The target was a bacterial ParB/Sulfiredoxin domain-containing protein.

Target sequence: MEQKYQIGTISGKIIWDVEKIQKDISQYVIKEYNTFQLLEENPFYGNEQYAMSTDISIPLIVVELKKGKEKLIDGNHRLFKANKSGHKTIAAHYLSEEEHKKYIVEYDEKLYEKIVEEF

Starting nanobody, numbered sequentially along the chain: QVQLVESGGGSVQAGGSLRLSCAASGSTSNIQMLGWFRQAPGKEREGVAALYIVSGRTYYANSVKGRFTVSLDNAKNTVYLQMNSLKPEDTALYYCAALVYSDNGGRIFRLEWYWGQGTQVTVSA

Structure prediction before any mutation:
Amino acid sequence: MEQKYQIGTISGKIIWDVEKIQKDISQYVIKEYNTFQLLEENPFYGNEQYAMSTDISIPLIVVELKKGKEKLIDGNHRLFKANKSGHKTIAAHYLSEEEHKKYIVEYDEKLYEKIVEEF
Amino acid sequence: QVQLVESGGGSVQAGGSLRLSCAASGSTSNIQMLGWFRQAPGKEREGVAALYIVSGRTYYANSVKGRFTVSLDNAKNTVYLQMNSLKPEDTALYYCAALVYSDNGGRIFRLEWYWGQGTQVTVSA
Repeated sequence: MEQKYQIGTISGKIIWDVEKIQKDISQYVIKEYNTFQLLEENPFYGNEQYAMSTDISIPLIVVELKKGKEKLIDGNHRLFKANKSGHKTIAAHYLSEEEHKKYIVEYDEKLYEKIVEEF
Repeated sequence: QVQLVESGGGSVQAGGSLRLSCAASGSTSNIQMLGWFRQAPGKEREGVAALYIVSGRTYYANSVKGRFTVSLDNAKNTVYLQMNSLKPEDTALYYCAALVYSDNGGRIFRLEWYWGQGTQVTVSA
């Protein structure tokens, strides 16, 4: 099953092909994040029961939308579990603005910039 | 899963004001964005104003900046559009819209649009 992640604004959506990122994942540095702060910035909207069955040892994926603005695009369930289980930090692969754009489905520069400004 | 009910539309003379309301009910915890679109006869629907729930950031179309204000009453799950200095070109059917995350069992987060039925705003010269 192909995995994708979406964000959206009044102007449209950005859709990442997360399965494609995972195939390349070893290319991208790992950073440590404060679990509580990351969850505050990326609220959980998923199924909590399912989240508690996930493997928090697998790093998350965070992308730089623009300078100073990051977004969690994979591991929302793992982040929820880690926070609920009292883990203070969690690891994530980090993709810079240049790096993550090649994984956007039907990338459009003008739409991307508009959505990121509105988001 | 989410129901949106608009109110506050009507007729007003140019220069006047109206305040639209949109009450959200149902599964509202997953709402990412609440906002307003409008559609005049023969034109494409356009985004007017929006509020992003987590960040609190707002969006306004250039044609309404400085005249319209979007706000949220969290306790009532109600978004408002205050429309001041109305012009005849603001005449349209105004729709409340929500962008909502669907939980589909864990692997894919989908965003879905939910729409109200619309409320008419008419601005006479």

Every structure and every statement about binding here comes from computational prediction, not measurement.

## Candidate 1: positions 59 and 106

Y59H/G106E left predicted affinity about level with the starting design, which remained the baseline. In CDR2, Y59 had rested against target I10 and E118, whereas the smaller histidine kept only E118. In CDR3, glutamate stayed as peripheral as glycine had been, just brushing target H77. Binder V54 picked up a contact with target Y45.

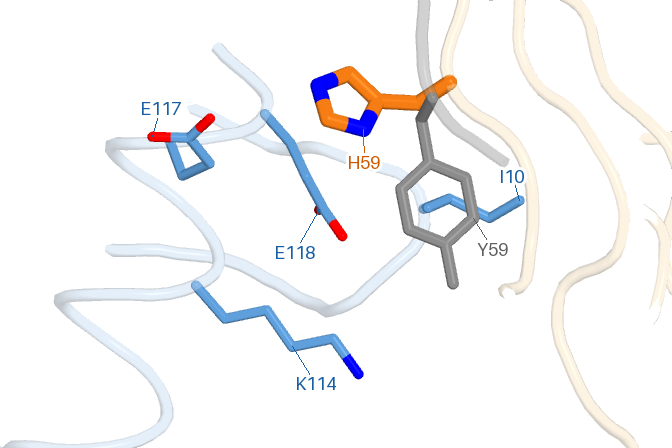
Y59H beside target I10, E117 and E118, with the old side chain gray, the new one orange and target residues blue. Dashes in these pictures mark polar contacts in a single prediction; some don't hold up in repeat predictions, and the text doesn't count them.

## Candidate 2: position 52

Y52W was predicted to weaken binding. This CDR2 tyrosine had lain against target T9 and E118 while hydrogen-bonding to the backbone of I10. Tryptophan gave no reliable binding pose. Its larger ring lacks the hydroxyl, and it probably could not reproduce that combination of fit and polar contact.

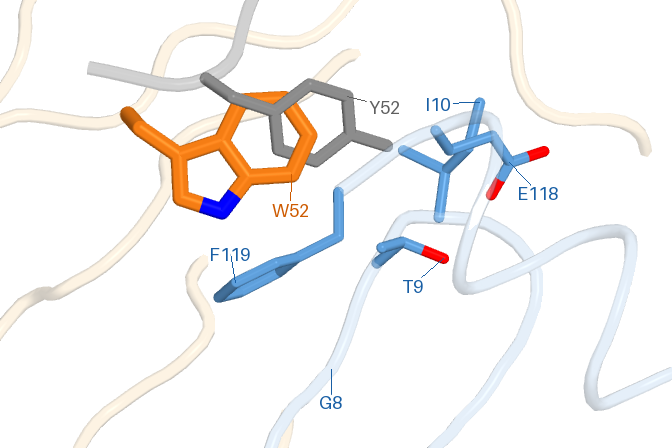
Y52W with target T9, I10 and E118.

## Candidate 3: positions 32 and 101

With Q32H/Y101I, the modelled interaction got weaker. Q32 in CDR1 had hydrogen-bonded to the backbone of target G8. Y101 in CDR3 had bonded to target Y5 and the Q6 backbone, and leaned on Y45. Isoleucine's side chain cannot form hydrogen bonds, but the complex was too uncertain to show which substitution mattered.

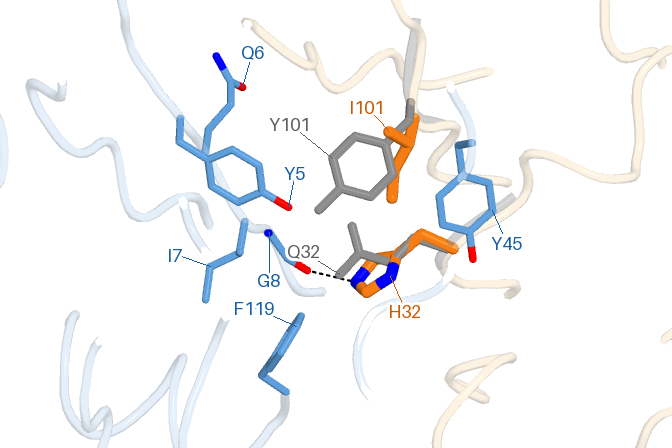
Q32H/Y101I near target Y5, Q6, G8 and Y45.

## Candidate 4: position 107

R107P made little difference to predicted binding and was not retained. The CDR3 arginine had only grazed target M1, Q3 and K4, while proline settled against Y50 in a target helix. Proline rings often pack well on aromatic faces, yet this contact alone brought no clear benefit.

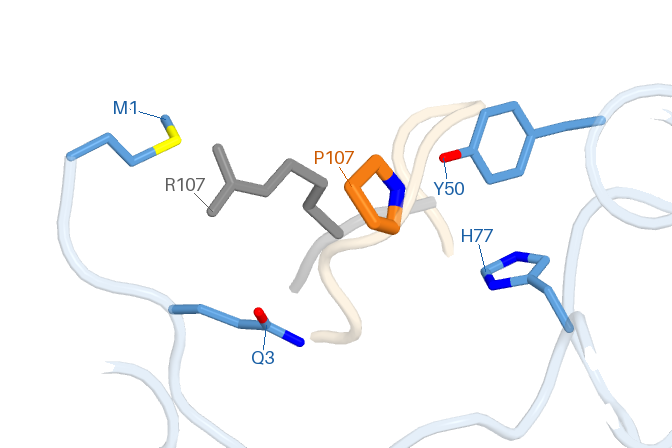
R107P among target M1, Q3, Y50 and H77.

## Candidate 5: positions 110 and 111

R110L/L111Y was far less likely to bind, by the model, which could not place it convincingly. R110 had scarcely reached target Q6. Its CDR3 neighbor L111 had packed against target Q6, I7 and K13, with backbone hydrogen bonds to Q6 and K13. A bulkier ring may have disturbed this close approach, although the loss of arginine could also have contributed.

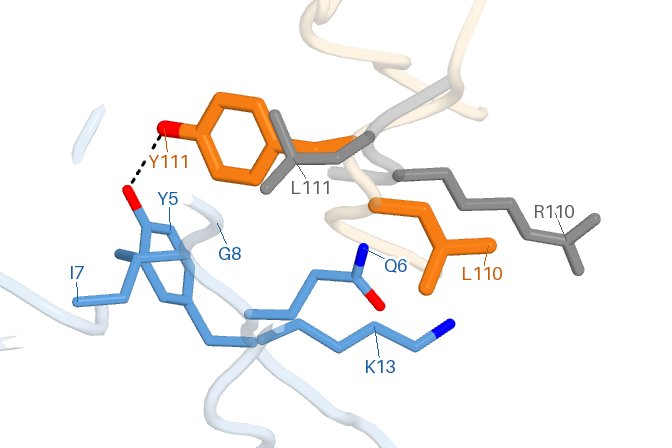
R110L/L111Y alongside target Q6, I7 and K13.

## Candidate 6: positions 52 and 107

Predicted affinity was much lower for Y52S/R107M, and no dependable pose emerged. Serine kept a hydroxyl but was probably too short to replace Y52 against target T9, I10 and E118. Since R107 had made only marginal contacts and had tolerated proline, position 52 was the likelier cause, though the pair did not prove it.

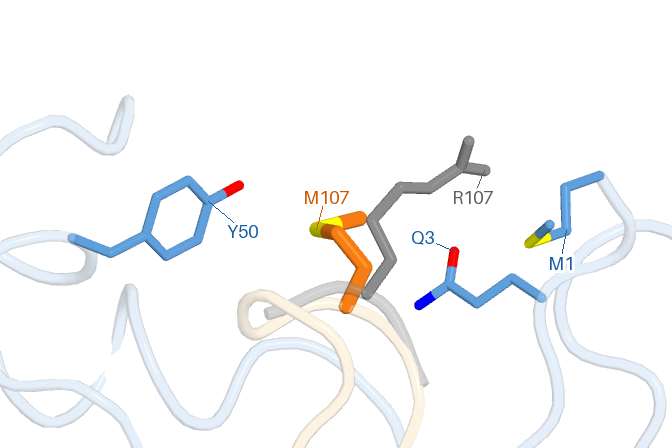
R107M near target M1, Q3 and Y50.

## Candidate 7: position 108

I108Y was roughly equal to the baseline by the score and was set aside. The CDR3 isoleucine had touched target M1, and tyrosine extended the contact to Q3. Binder Q32 also gained packing and a hydrogen bond with target Y45. Extra contact with a chain terminus, which is often mobile, may be worth little.

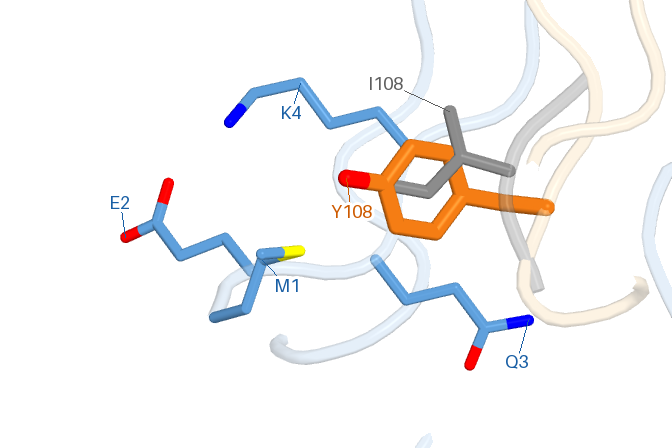
I108Y at target residues M1 to K4.

## Candidate 8: positions 52 and 109

The model predicted weaker binding for Y52F/F109Y, which removed one hydroxyl and added another. F52 still met target T9 and now reached F119, but lost E118 and the hydrogen bond to I10. In CDR3, F109 had contacted target Y5, N76 and H77, whereas tyrosine kept only Y5.

Elsewhere, binder N30 left target Y45 and Y101 lost its bond to Q6. New contacts from binder V54 to Y45 and from R57 to the E118 backbone evidently did not compensate. Either substitution could have been responsible.

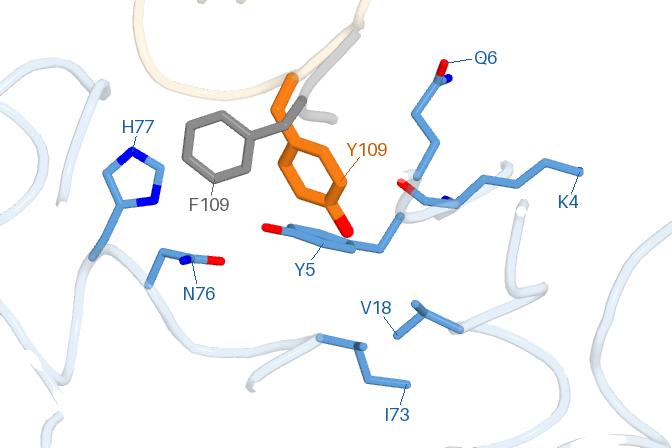
F109Y with target Y5, N76 and H77.

## Candidate 9: position 57

R57F lowered predicted affinity. The CDR2 arginine had formed a salt bridge with target E117 and hydrogen bonds to the backbone of E117 and F119. Phenylalanine, which yielded no trustworthy pose, has neither charge nor side-chain donors. The target's acidic C-terminal end therefore seemed to suit a positive, hydrogen-bonding partner.

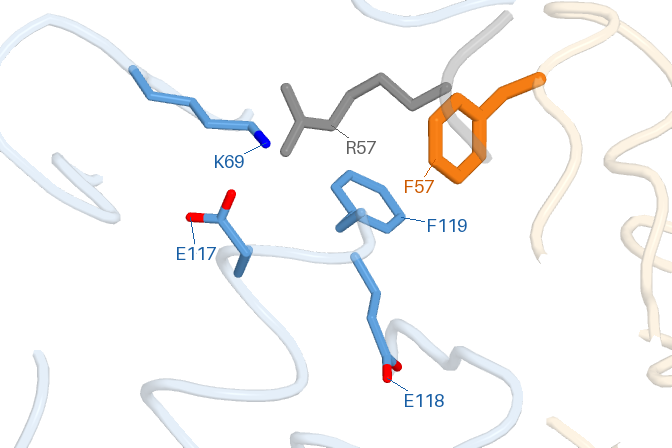
R57F beside target K69, E117, E118 and F119.

## Candidate 10: positions 29 and 99

S29L/L99Y was inferior by the score, with its placement on the target unresolved. S29 in CDR1 had been at the fringe of target Y45, while L99 in CDR3 had packed on G8. Glycine lets a partner come close to the backbone, so tyrosine may have been too large there, but its effect was not separated from that of S29L.

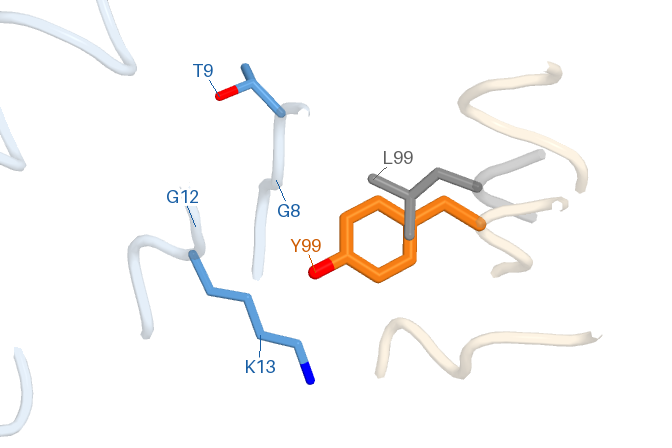
L99Y near target G8, T9 and K13.

## Candidate 11: positions 101 and 109

For Y101F/F109G, the modelled interaction became weaker and the pose uncertain. Position 101 lost the hydroxyl available for hydrogen bonding around target Y5 and Q6. Position 109 lost the entire ring that had contacted target Y5, N76 and H77. Both losses were plausible causes. After all these candidates, the starting design was still the baseline.

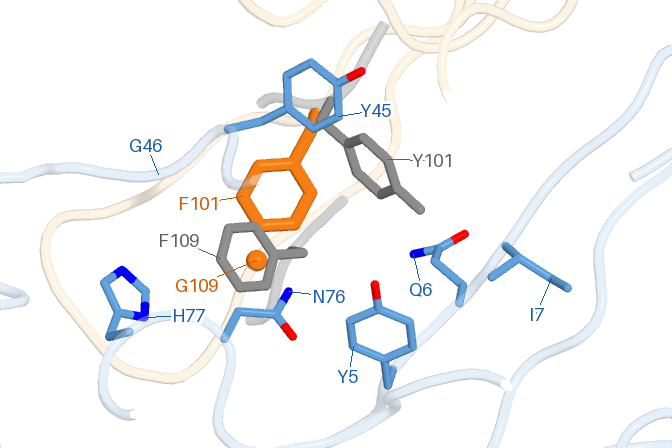
Y101F/F109G with target Y5, Q6, Y45, N76 and H77.

## Candidate 12: positions 59 and 107

Y59S/R107P was predicted to strengthen binding and became the new baseline. Serine gave up the tyrosine's contact with target I10 but kept E118, and proline again lay against target Y50. Binder L111 lost its backbone hydrogen bond to target K13.

Because R107P alone had been neutral, the gain pointed to Y59S, either by itself or in combination with proline. A small polar residue may sit more comfortably beside E118, but the contacts offered no clear explanation.

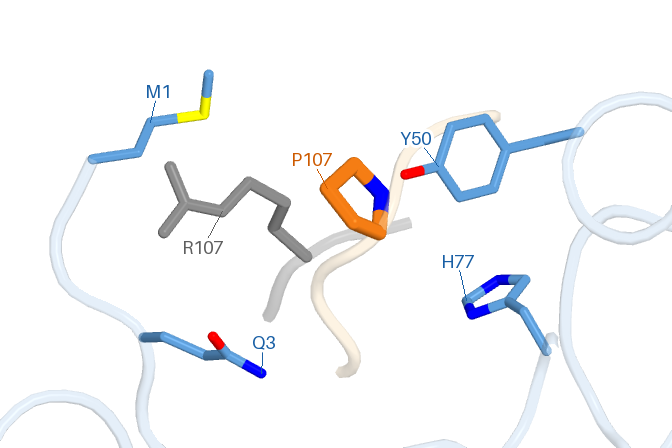
R107P with target Y50, H77, M1 and Q3.

## Candidate 13: position 109

F109W left the modelled interaction essentially unchanged, so phenylalanine stayed. In the new baseline, F109 contacted target Y45, G46, N76 and H77. Tryptophan kept all of these and added Y5 and F44. The site apparently had room for a larger aromatic ring without rewarding it.

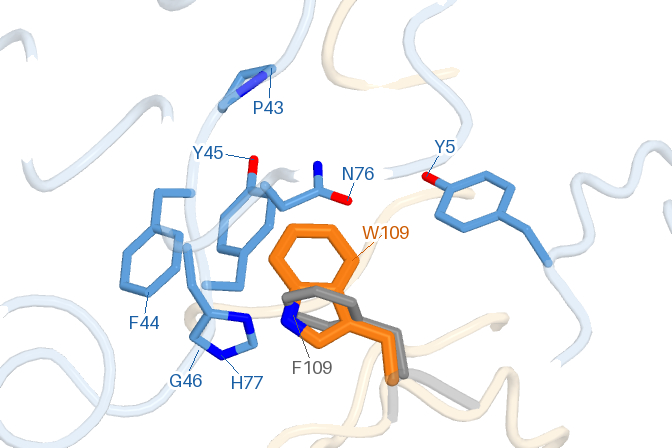
F109W among target Y5, F44, Y45, G46, N76 and H77.

## Candidate 14: positions 59 and 106

S59F/G106I lowered predicted affinity sharply. Phenylalanine contacted target E118, as serine had. G106 had made a backbone hydrogen bond to target H77 in the baseline, but isoleucine lost it and only skimmed M1. Binder L111 gained backbone bonds to target Q6 and K13, to no avail.

Isoleucine's branching may have restricted the loop in a way that glycine and the earlier glutamate had not. The return of a large ring at position 59 could also have hurt.

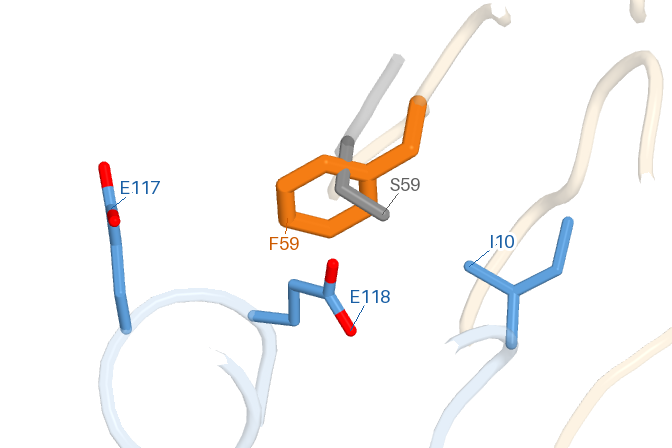
S59F beside target I10, E117 and E118.

## Candidate 15: positions 55 and 59

By the model, S55G/S59W was less likely to bind. Glycine gave up the faint contact between CDR2 residue S55 and target F119. Tryptophan reached both target I10 and E118, and binder L111 regained its bond to K13. However, binder Y52 lost its packing on E118, and I108 left M1. The large ring may have crowded Y52, though added flexibility at position 55 was another possibility.

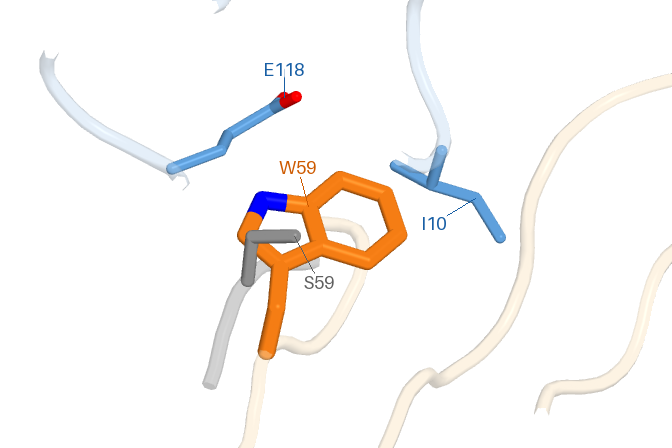
S59W with target I10 and E118.

## Candidate 16: position 30

Predicted affinity was higher with N30G, which was carried forward. The CDR1 asparagine had packed against target Y45, whereas glycine hardly reached it. Meanwhile, binder D103 in CDR3 gained a contact with target H77. Removing the side chain may have relaxed CDR1 and let the neighboring loop settle, so the benefit was probably indirect.

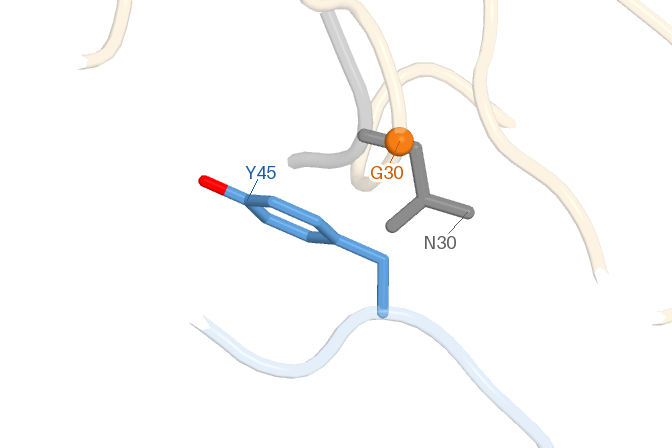
N30G next to target Y45.

## The resulting design and the target's preferences

The best design overall carried N30G/Y59S/R107P. It was far superior to the starting nanobody by the score, although its interface was predicted with only moderate confidence.

Final sequence: QVQLVESGGGSVQAGGSLRLSCAASGSTSGIQMLGWFRQAPGKEREGVAALYIVSGRTSYANSVKGRFTVSLDNAKNTVYLQMNSLKPEDTALYYCAALVYSDNGGPIFRLEWYWGQGTQVTVSA

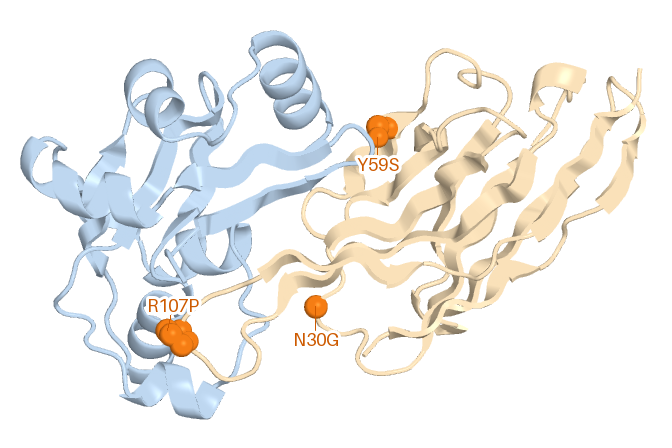
The final complex, with the target pale blue, the binder pale orange and side chains that differ from the start shown as orange spheres.

The predictions favored keeping the residues that lined the target's N-terminal strand and the following I10. Binder M33, F37 and A50, never varied, surrounded I10 with nonpolar side chains. Y52 added a ring and a hydrogen bond to the I10 backbone, and every candidate that replaced it fared worse. Leucines at binder positions 99 and 111 covered target Q6 to G8.

At the target's C-terminal end, the model preferred arginine to phenylalanine at binder position 57. In the final complex, R57 kept its bond to the E117 backbone but lacked the salt bridge and lay near the like-charged target K69, so hydrogen bonding may have mattered more than charge.

Around target Y5, F44 to N47, N76 and H77, the favored CDR3 combined polar and aromatic groups. Binder Y101 hydrogen-bonded to Y5 and N76, D103 to N47 and H77, and the G106 backbone to H77. Position 109 accommodated phenylalanine or tryptophan, and P107 rested on target Y50.

The predictions also favored small residues at binder positions 30 and 59. They argued against stripping hydrogen-bonding groups from positions 52, 57 and 101 and, on the less certain evidence of paired substitutions, against tyrosine at 99 or 111 and isoleucine at 106. Enlarging a side chain simply to touch more of the target brought no predicted gain.